An arginine on one strand of a bacterial DUF35 domain-containing protein was the landmark of this site: in the starting antibody Fv, a heavy-chain tyrosine lay against it while an aspartate paired with its charge. All structures and outcomes here came from computational prediction, not measurement, and real binding may differ.

Target sequence: MTTQTALREDTFRETPDGFTLLASRCHHCGHVSFPPATLCVACRAEALKPIDLGGRAELLCSTTVHMPSEHFAAGYTVGYVTMPGGQRIFTPLAPADDTPLTPGMPLKLEIAAMWQDDGTDIVAHRFVPDPA

Starting Fv, numbered sequentially along each chain: VH: DVQLQESGPSLVKPSQTLSLTCSVTGDSNTEDVWSWIRKFPGNRLEYMGYVYDDGFSLYNPSLKSRISITRDTSKNQYYLDLNSVTTEDTATYYCANLYDDYWGQGTLVTVSA VL: DIVLTQSPATLSVTPGNSVSLSCRASQSISFELHWYQQKSHESPRLLIKYAFILASGIPSRFSGSGSGTDFTLSINSVETEDFGMYFCQQSQSPPFTFGGGTKLEIK

Here is the predicted structure of the unmutated complex.
């Protein structure tokens, strides 16, 4: 019954195996752009092809943001993660109360409602601990 | 888990092409990048190049037009071709996926008349 | 190409003592520096990824530090199985490169 819309529609998609982040690889120089791009920022070529980054990652580092934003009180967590292909992604994180974030820990992609506008959930990506 | 195994000749004559195959087996997620690395006598390692699952390859410029790294996803195999070899190409050759730390056992290739 | 200079070339140590191995990059590589161990007749094994993250299954006596151009691998209380070659490798910019290695040997 709750309607949903993505904060940014070109950043993720659902697959039979779960959600994946979307990116572009430049076939001139190999640079990977997230979110997807049409012009390579490294070599300026228009040789980008879409790729899936998957939904697995490892934590590189995290921090608490102390400045509130329009939709979030101060104290939310962000950080860098590394994807299986070596790409470094800056992303929201959602730690559990009893699972502290440590560098190297496995994480999984989650698409979650971040806030609501007029009865519509605004969904976006984040990474959460992946208990294996 | 993933297992990698190099196969190919152990002896190649100068001026010929060195051709190696990396076979990938086991329970794995599709890995994004597959590499060839060689170790010279005297313990020097050289990153030769890699191929992505989408077919993009990138080569060490020192090997320039002599090297080709390709893939056959239907066979789960990756290939190294190194043209016009000399005795300087004598080394142990490894295939690897460095992100997940998978390495083949290595194969010694000697280039000798 | 980014050159990685490892020092010392050879390090002799009595088991139980601690050591530090150096890797210096010719330009900044941020934290894109990885450490590998290679024993005789074995394939390389990842020890440390991204300068400071211990790889899975690696004993906690290994640790890494540094960023930018200067990096260190530390081994607290060296054990006999730790002797062998140690290589740093950068993944900041293609072509990826290895350092020349440090041989850790029994004193």
């Amino acid at each position: 019954m709750t309607t949903q819309t993505a904060l940014r529609e070109d950043t993720f998609r659902e697959t039979p195996d779960g959600f994946t982040l979307l990116a572009s690889r430049c076939h001139h120089c190999g640079h990977v752009s997230f979110p997807p791009a049409t012009l390579c920022v490294a070599c300026r070529a228009e040789a980008l092809k879409p790729i899936d980054l998957g939904g697995r990652a490892e934590l590189l580092c995290s921090t608490t943001v102390h400045m509130p934003s329009e939709h979030f009180a101060a104290g939310y967590t962000v950080g860098y993660v590394t994807m299986p292909g070596g790409q470094r992604i800056f992303t929201p994180l959602a730690p559990a109360d009893d699972t502290p974030l440590t560098p190297g820990m496995p994480l999984k992609l989650e698409i979650a409602a971040m806030w609501q506008d007029d009865g519509t959930d605004i969904v976006a990506h984040r990474f959460v601990p992946d208990p294996a | 888990d993933v297992q990698l195994q190099e196969s190919g000749p152990s002896l190649v004559k100068p001026s010929q092409t060195l051709s190696l195959t990396c076979s990938v087996t086991g329970d794995s997620n599709t890995e994004d990048v597959w590499s060839w690395i060689r170790k010279f006598p005297g313990n020097r390692l050289e990153y030769m190049g890699y191929v992505y699952d989408d077919g993009f390859s990138l080569y060490n410029p020192s090997l320039k037009s002599r090297i080709s790294i390709t893939r056959d996803t239907s066979k789960n195999q990756y290939y190294l071709d190194l043209n016009s070899v000399t005795t300087e190409d004598t080394a142990t050759y490894y295939c690897a996926n460095l992100y997940d730390d998978y390495w083949g056992q290595g194969t010694l290739v000697t280039v000798s008349a | 190409d980014i050159v990685l200079t490892q020092s010392p070339a050879t390090l002799s140590v009595t088991p139980g003592n601690s050591v530090s191995l150096s890797c210096r990059a010719s330009q900044s590589i941020s934290f894109e520096l990885h450490w590998y161990q290679q024993k005789s007749h074995e394939s390389p094994r990842l020890l440390i990824k991204y300068a400071f993250i211990l790889a899975s299954g690696i004993p906690s006596r290994f640790s890494g530090s540094g960023s930018g151009t200067d990096f260190t691998l530390s081994i607290n209380s060296v054990e006999t199985e730790d002797f062998g070659m140690y290589f740093c490798q950068q993944s900041q910019s293609p072509p990826f490169t290895f350092g020349g290695g440090t041989k850790l040997e029994i004193k």

That arginine was target Arg25, and its partners were heavy-chain Tyr52 and Asp54. The light chain gathered Phe31, Tyr50, Phe52 and Ile53 around target Leu60, and its Lys49 formed a salt bridge with target Glu58. Each design was compared with the parent sequence, meaning the best one up to that point.

## Design 1

The replacements were heavy-chain Glu31Tyr and light-chain Glu32Asp and Tyr50Phe. Glu31 had no stable contact, Glu32 grazed target Arg88, and Tyr50 rested on target Leu60 and Thr82. The binder bearing all three was predicted to outperform the start and became the parent sequence.

Light-chain Asp32 formed a salt bridge with target Arg88, and Phe50 kept the tyrosine's packing. Heavy-chain Tyr31 just reached target Asp52. The shorter acid may have positioned its charge better, though its contribution was not isolated.

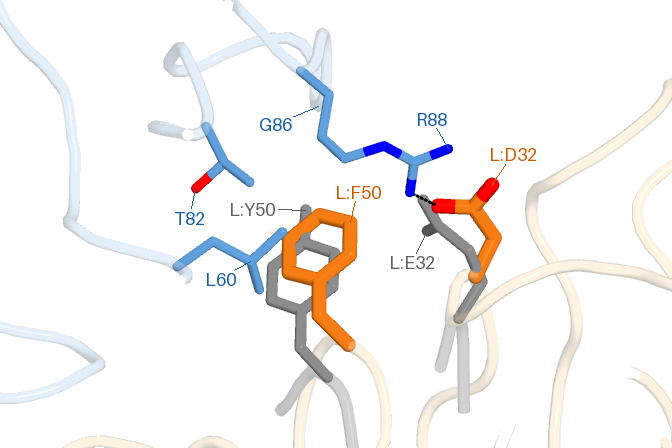
Light-chain Tyr50Phe and Glu32Asp, with old side chains gray, new ones orange, and target Leu60, Thr82 and Arg88 blue. Each close-up shows one of several predicted models, with close polar atoms joined by dashes; the text counts only contacts that most of the models share.

## Design 2

Heavy-chain Tyr31Met, Tyr52Ala and Asp54Arg came together. Tyr31 had brushed target Asp52, Tyr52 had leaned on target Arg25, and Asp54 had paired with that arginine and hydrogen-bonded to target His27. Introducing them gave a large decline in predicted binding.

No reliable pose emerged. Removing a ring and placing a positive charge beside target Arg25 plausibly cost both packing and attraction.

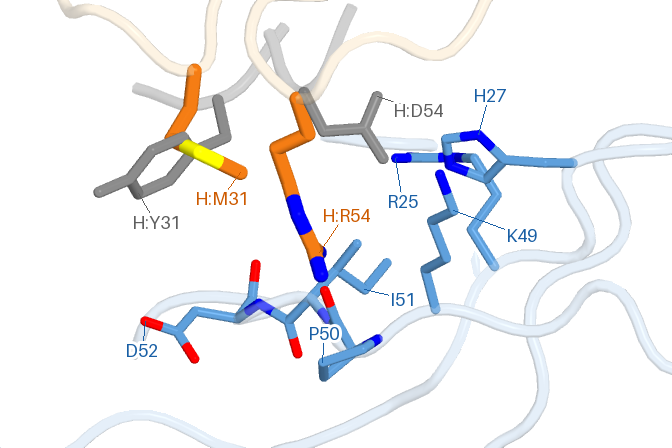
Heavy-chain Tyr31Met and Asp54Arg, overlaid on the parent pose near target Arg25, His27 and Asp52.

## Design 3

This design combined heavy-chain Phe56Thr and Tyr99Ser with light-chain Asp32Trp. Phe56 had covered target Arg25, His27 and Gly30, Tyr99 had lain on target Gly85 and Gly86, and Asp32 had paired with target Arg88. The variant showed sharply reduced predicted binding.

Its placement was uncertain. Two rings and a salt bridge disappeared at once, and any of those losses could have mattered.

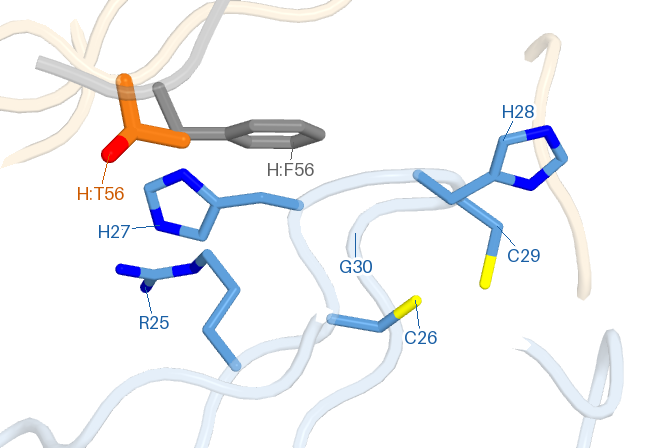
Heavy-chain Phe56Thr, overlaid on the parent pose beside target Arg25 through Gly30.

## Design 4

Light-chain Ser30Thr, Phe31Leu and Asp32Phe altered CDR-L1, where Ser30 and Phe31 had skimmed target Arg88 and Asp32 had paired with it. The binder bearing them was predicted to fall far short of the parent sequence.

The new contacts could not be established, but phenylalanine cannot form a salt bridge, making the lost acid a reasonable suspect.

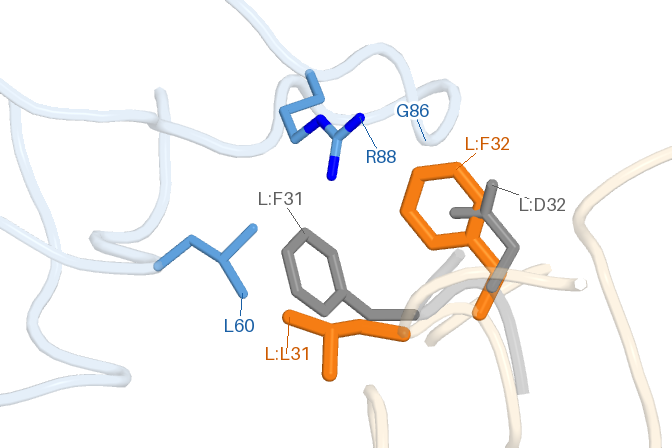
Light-chain Asp32Phe and Phe31Leu with target Leu60, Gly86 and Arg88.

## Design 5

The heavy chain received Asp54Trp, Phe56Tyr and Leu98Trp. Asp54 and Phe56 had both engaged target Arg25 and His27, while Leu98 had no regular partner. Introducing these brought a steep drop in modelled binding.

The complex was not confidently placed. Trading the acid beside target Arg25 for a bulky neutral ring probably contributed.

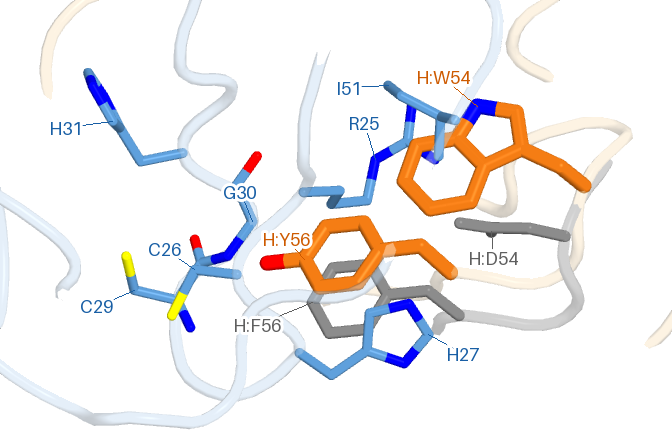
Heavy-chain Phe56Tyr and Asp54Trp, overlaid on the parent pose near target Arg25, His27 and Ile51.

## Design 6

Heavy-chain Asp100Tyr changed a CDR-H3 residue with no consistent target contact. The variant showed improved predicted binding and became the parent sequence.

Tyr100 settled against target Pro84. Aromatic faces suit proline rings, which may explain the gain, although removing the negative charge could also have helped.

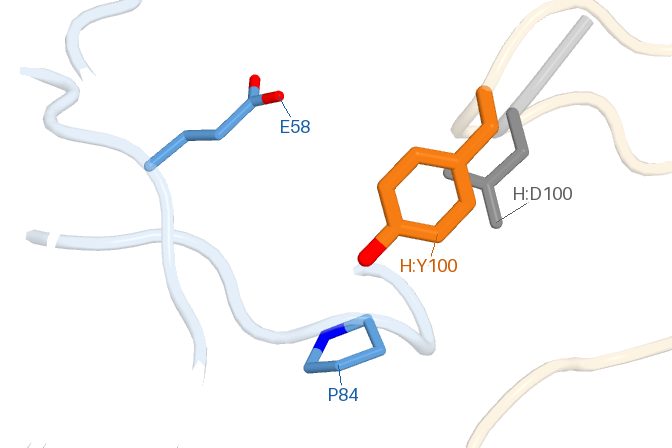
Heavy-chain Asp100Tyr with target Glu58 and Pro84.

## Design 7

Heavy-chain Tyr52Asn and Tyr100Glu accompanied light-chain Phe52Tyr. The two tyrosines had touched target Arg25 and Pro84 respectively, and the phenylalanine target Leu60 and Pro103. This binder was predicted to underperform the parent sequence by a wide margin.

There was no dependable pose to inspect. All three replacements made packing residues more polar, which may have weakened those contacts.

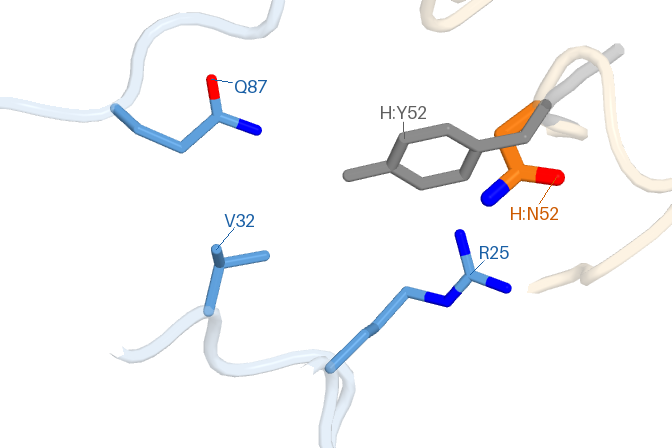
Heavy-chain Tyr52Asn, overlaid on the parent pose near target Arg25, Val32 and Gln87.

## Design 8

Heavy-chain Asp54Ala, alone, replaced the salt-bridge partner of target Arg25. Introducing it produced a large decline in expected binding.

The binder no longer had a well-defined position. Since alanine adds neither bulk nor charge, this was the cleanest evidence that the aspartate itself mattered, probably through its salt bridge. The arginine and tryptophan variants fitted that reading.

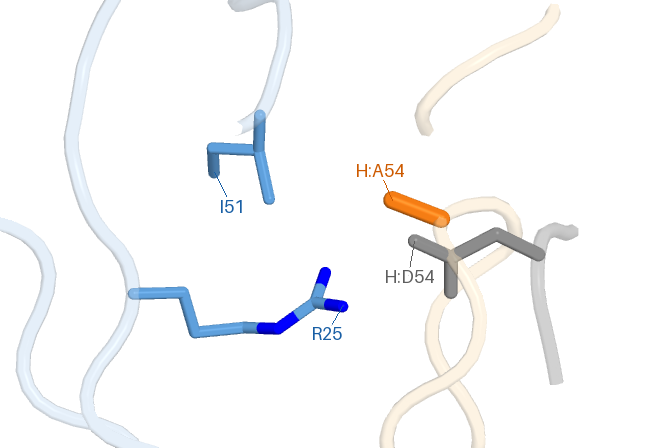
Heavy-chain Asp54Ala, overlaid on the parent pose beside target Arg25 and Ile51.

## Design 9

Light-chain Ser30Glu and Pro94His replaced residues in glancing contact with target Arg88 and Cys29 respectively. The variant showed essentially unchanged predicted binding and was not kept.

Glu30 formed a salt bridge with target Arg88, but His94 found no steady partner and heavy-chain Tyr100 lost its packing against target Pro84. Gains and losses may have cancelled.

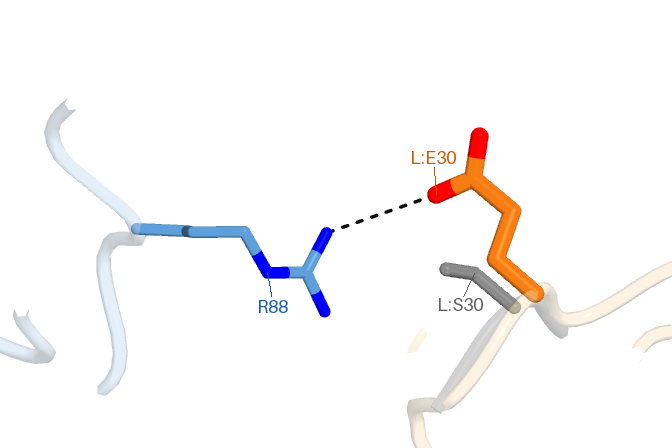
Light-chain Ser30Glu with target Arg88.

## Design 10

Next came heavy-chain Tyr50Ala, Tyr52Trp and Tyr100Ile. Tyr50 had grazed target Gly30, Tyr52 had rested on target Arg25, and Tyr100 on target Pro84. The binder bearing them was predicted to underperform the parent sequence.

Trp52 still lay against target Arg25, while Ala50 and Ile100 made no lasting contact, and neighbouring contacts shifted. Another ring may therefore be tolerable at heavy-chain position 52, but the costs could not be separated.

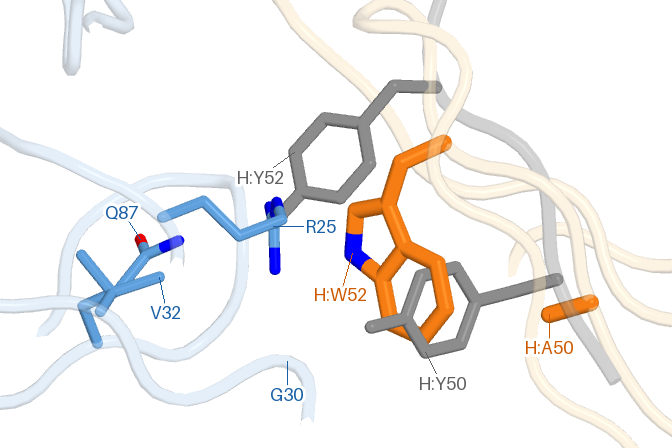
Heavy-chain Tyr52Trp and Tyr50Ala with target Arg25, Gly30 and Val32.

## Design 11

Heavy-chain Phe56Tyr and Tyr99Phe were joined by light-chain Asp32Trp. The old residues had met, in order, the target's Arg25 patch, its Gly85 and Gly86, and its Arg88. Introducing the set caused a large fall in computed binding.

No trustworthy pose resulted. The heavy-chain changes only added or removed a hydroxyl, so suspicion again fell on losing light-chain Asp32, though hydroxyls can matter too.

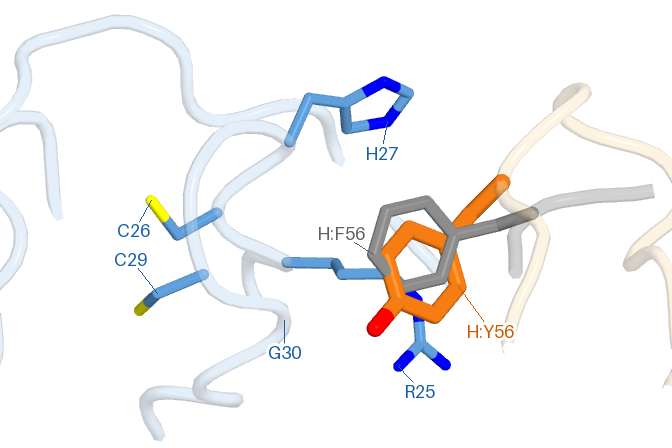
Heavy-chain Phe56Tyr with target Arg25, His27 and Gly30.

## Design 12

This design carried heavy-chain Tyr31Leu and Tyr52Arg with light-chain Pro94Met. Tyr31 by now spread over target Asp52, Leu53, Gly54 and Pro84, Tyr52 lay on target Arg25, and Pro94 brushed target Cys29. The variant showed greatly reduced predicted binding.

Its contacts were unresolved. Repulsion from target Arg25 and loss of the broad Tyr31 contact were both plausible causes.

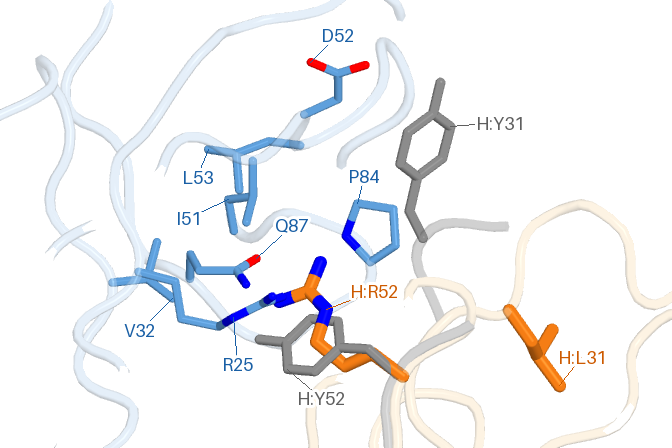
Heavy-chain Tyr31Leu and Tyr52Arg, overlaid on the parent pose near target Arg25, Asp52 and Pro84.

## Design 13

The light chain received Ser30Glu, Phe31Met and Ile53Leu. Ser30 and Phe31 had only skimmed target Arg88, while Ile53 had sat against target Leu60 and Pro103. This binder was predicted to outperform the parent sequence and replaced it.

Glu30 paired with target Arg88, Met31 packed against target Leu60 and Arg88, and Leu53 kept the isoleucine's partners. Heavy-chain Tyr99 gained a hydrogen bond to target Thr82, although Tyr100 lost its packing with target Pro84. Because Ser30Glu had brought no net gain in design 9, the accompanying replacements probably mattered, perhaps through methionine's flexible fit.

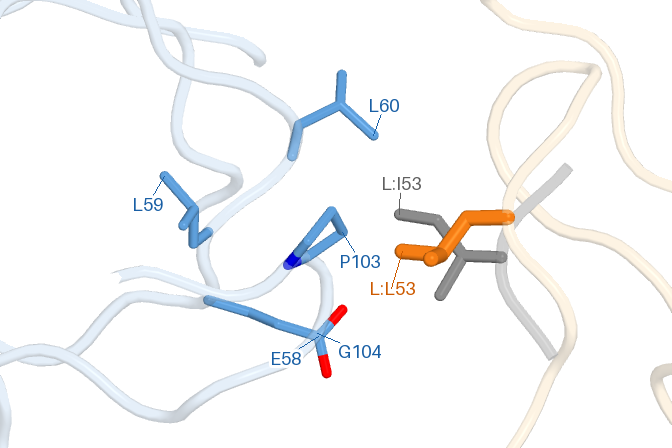
Light-chain Ile53Leu with target Leu60, Pro103 and Gly104.

## Design 14

Heavy-chain Thr30Lys and Asp32Gly altered CDR-H1, where Thr30 had no stable contact and Asp32 just reached target Pro84. Introducing the pair improved predicted binding, and both were kept.

Lys30 formed a salt bridge with target Asp17, Gly32 made no steady contact, and heavy-chain Tyr99 gained packing against target Gly86. The new charge pair was a likely contributor, though glycine may also have relaxed the loop.

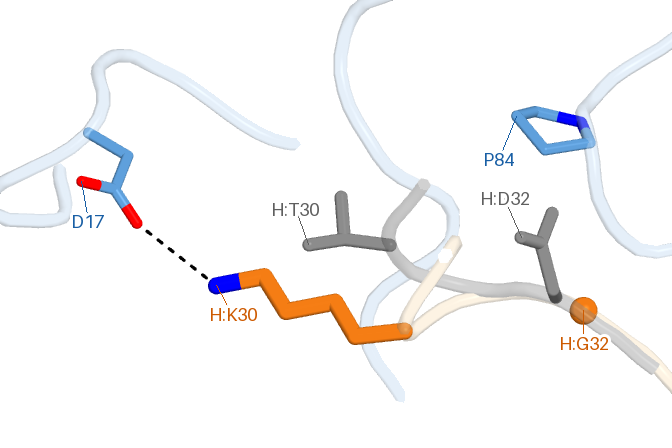
Heavy-chain Thr30Lys and Asp32Gly with target Asp17 and Pro84.

## What the predictions favored

Design 14 was the best overall, with predicted binding far better than the start. It carried heavy-chain Thr30Lys, Glu31Tyr, Asp32Gly and Asp100Tyr, and light-chain Ser30Glu, Phe31Met, Glu32Asp, Tyr50Phe and Ile53Leu.

Final sequence: VH: DVQLQESGPSLVKPSQTLSLTCSVTGDSNKYGVWSWIRKFPGNRLEYMGYVYDDGFSLYNPSLKSRISITRDTSKNQYYLDLNSVTTEDTATYYCANLYYDYWGQGTLVTVSA VL: DIVLTQSPATLSVTPGNSVSLSCRASQSIEMDLHWYQQKSHESPRLLIKFAFLLASGIPSRFSGSGSGTDFTLSINSVETEDFGMYFCQQSQSPPFTFGGGTKLEIK

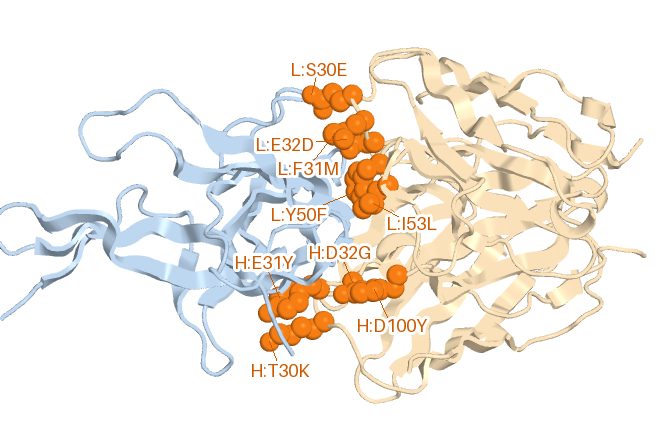
The final complex, with the target pale blue, the binder pale orange, and side chains differing from the start as orange spheres.

The predictions favored meeting both target arginines with an acid and adjacent packing. For target Arg25, that meant heavy-chain Asp54, the best-isolated requirement, flanked by the rings of Tyr52 and Phe56. For target Arg88, it meant light-chain Asp32, supported by Glu30 and Met31. Heavy-chain Lys30 and light-chain Lys49 complemented target Asp17 and Glu58.

They also favored nonpolar side chains at light-chain positions 31, 50, 52 and 53 around target Leu60, and tyrosines at heavy-chain positions 31 and 99 around target Pro84. Heavy-chain Tyr100 helped when introduced, although its contact did not persist.

The clearest thing to avoid was losing heavy-chain Asp54. On evidence from combined replacements only, the predictions also disfavored a bulky aromatic in place of light-chain Asp32 and a non-aromatic residue in place of heavy-chain Tyr52.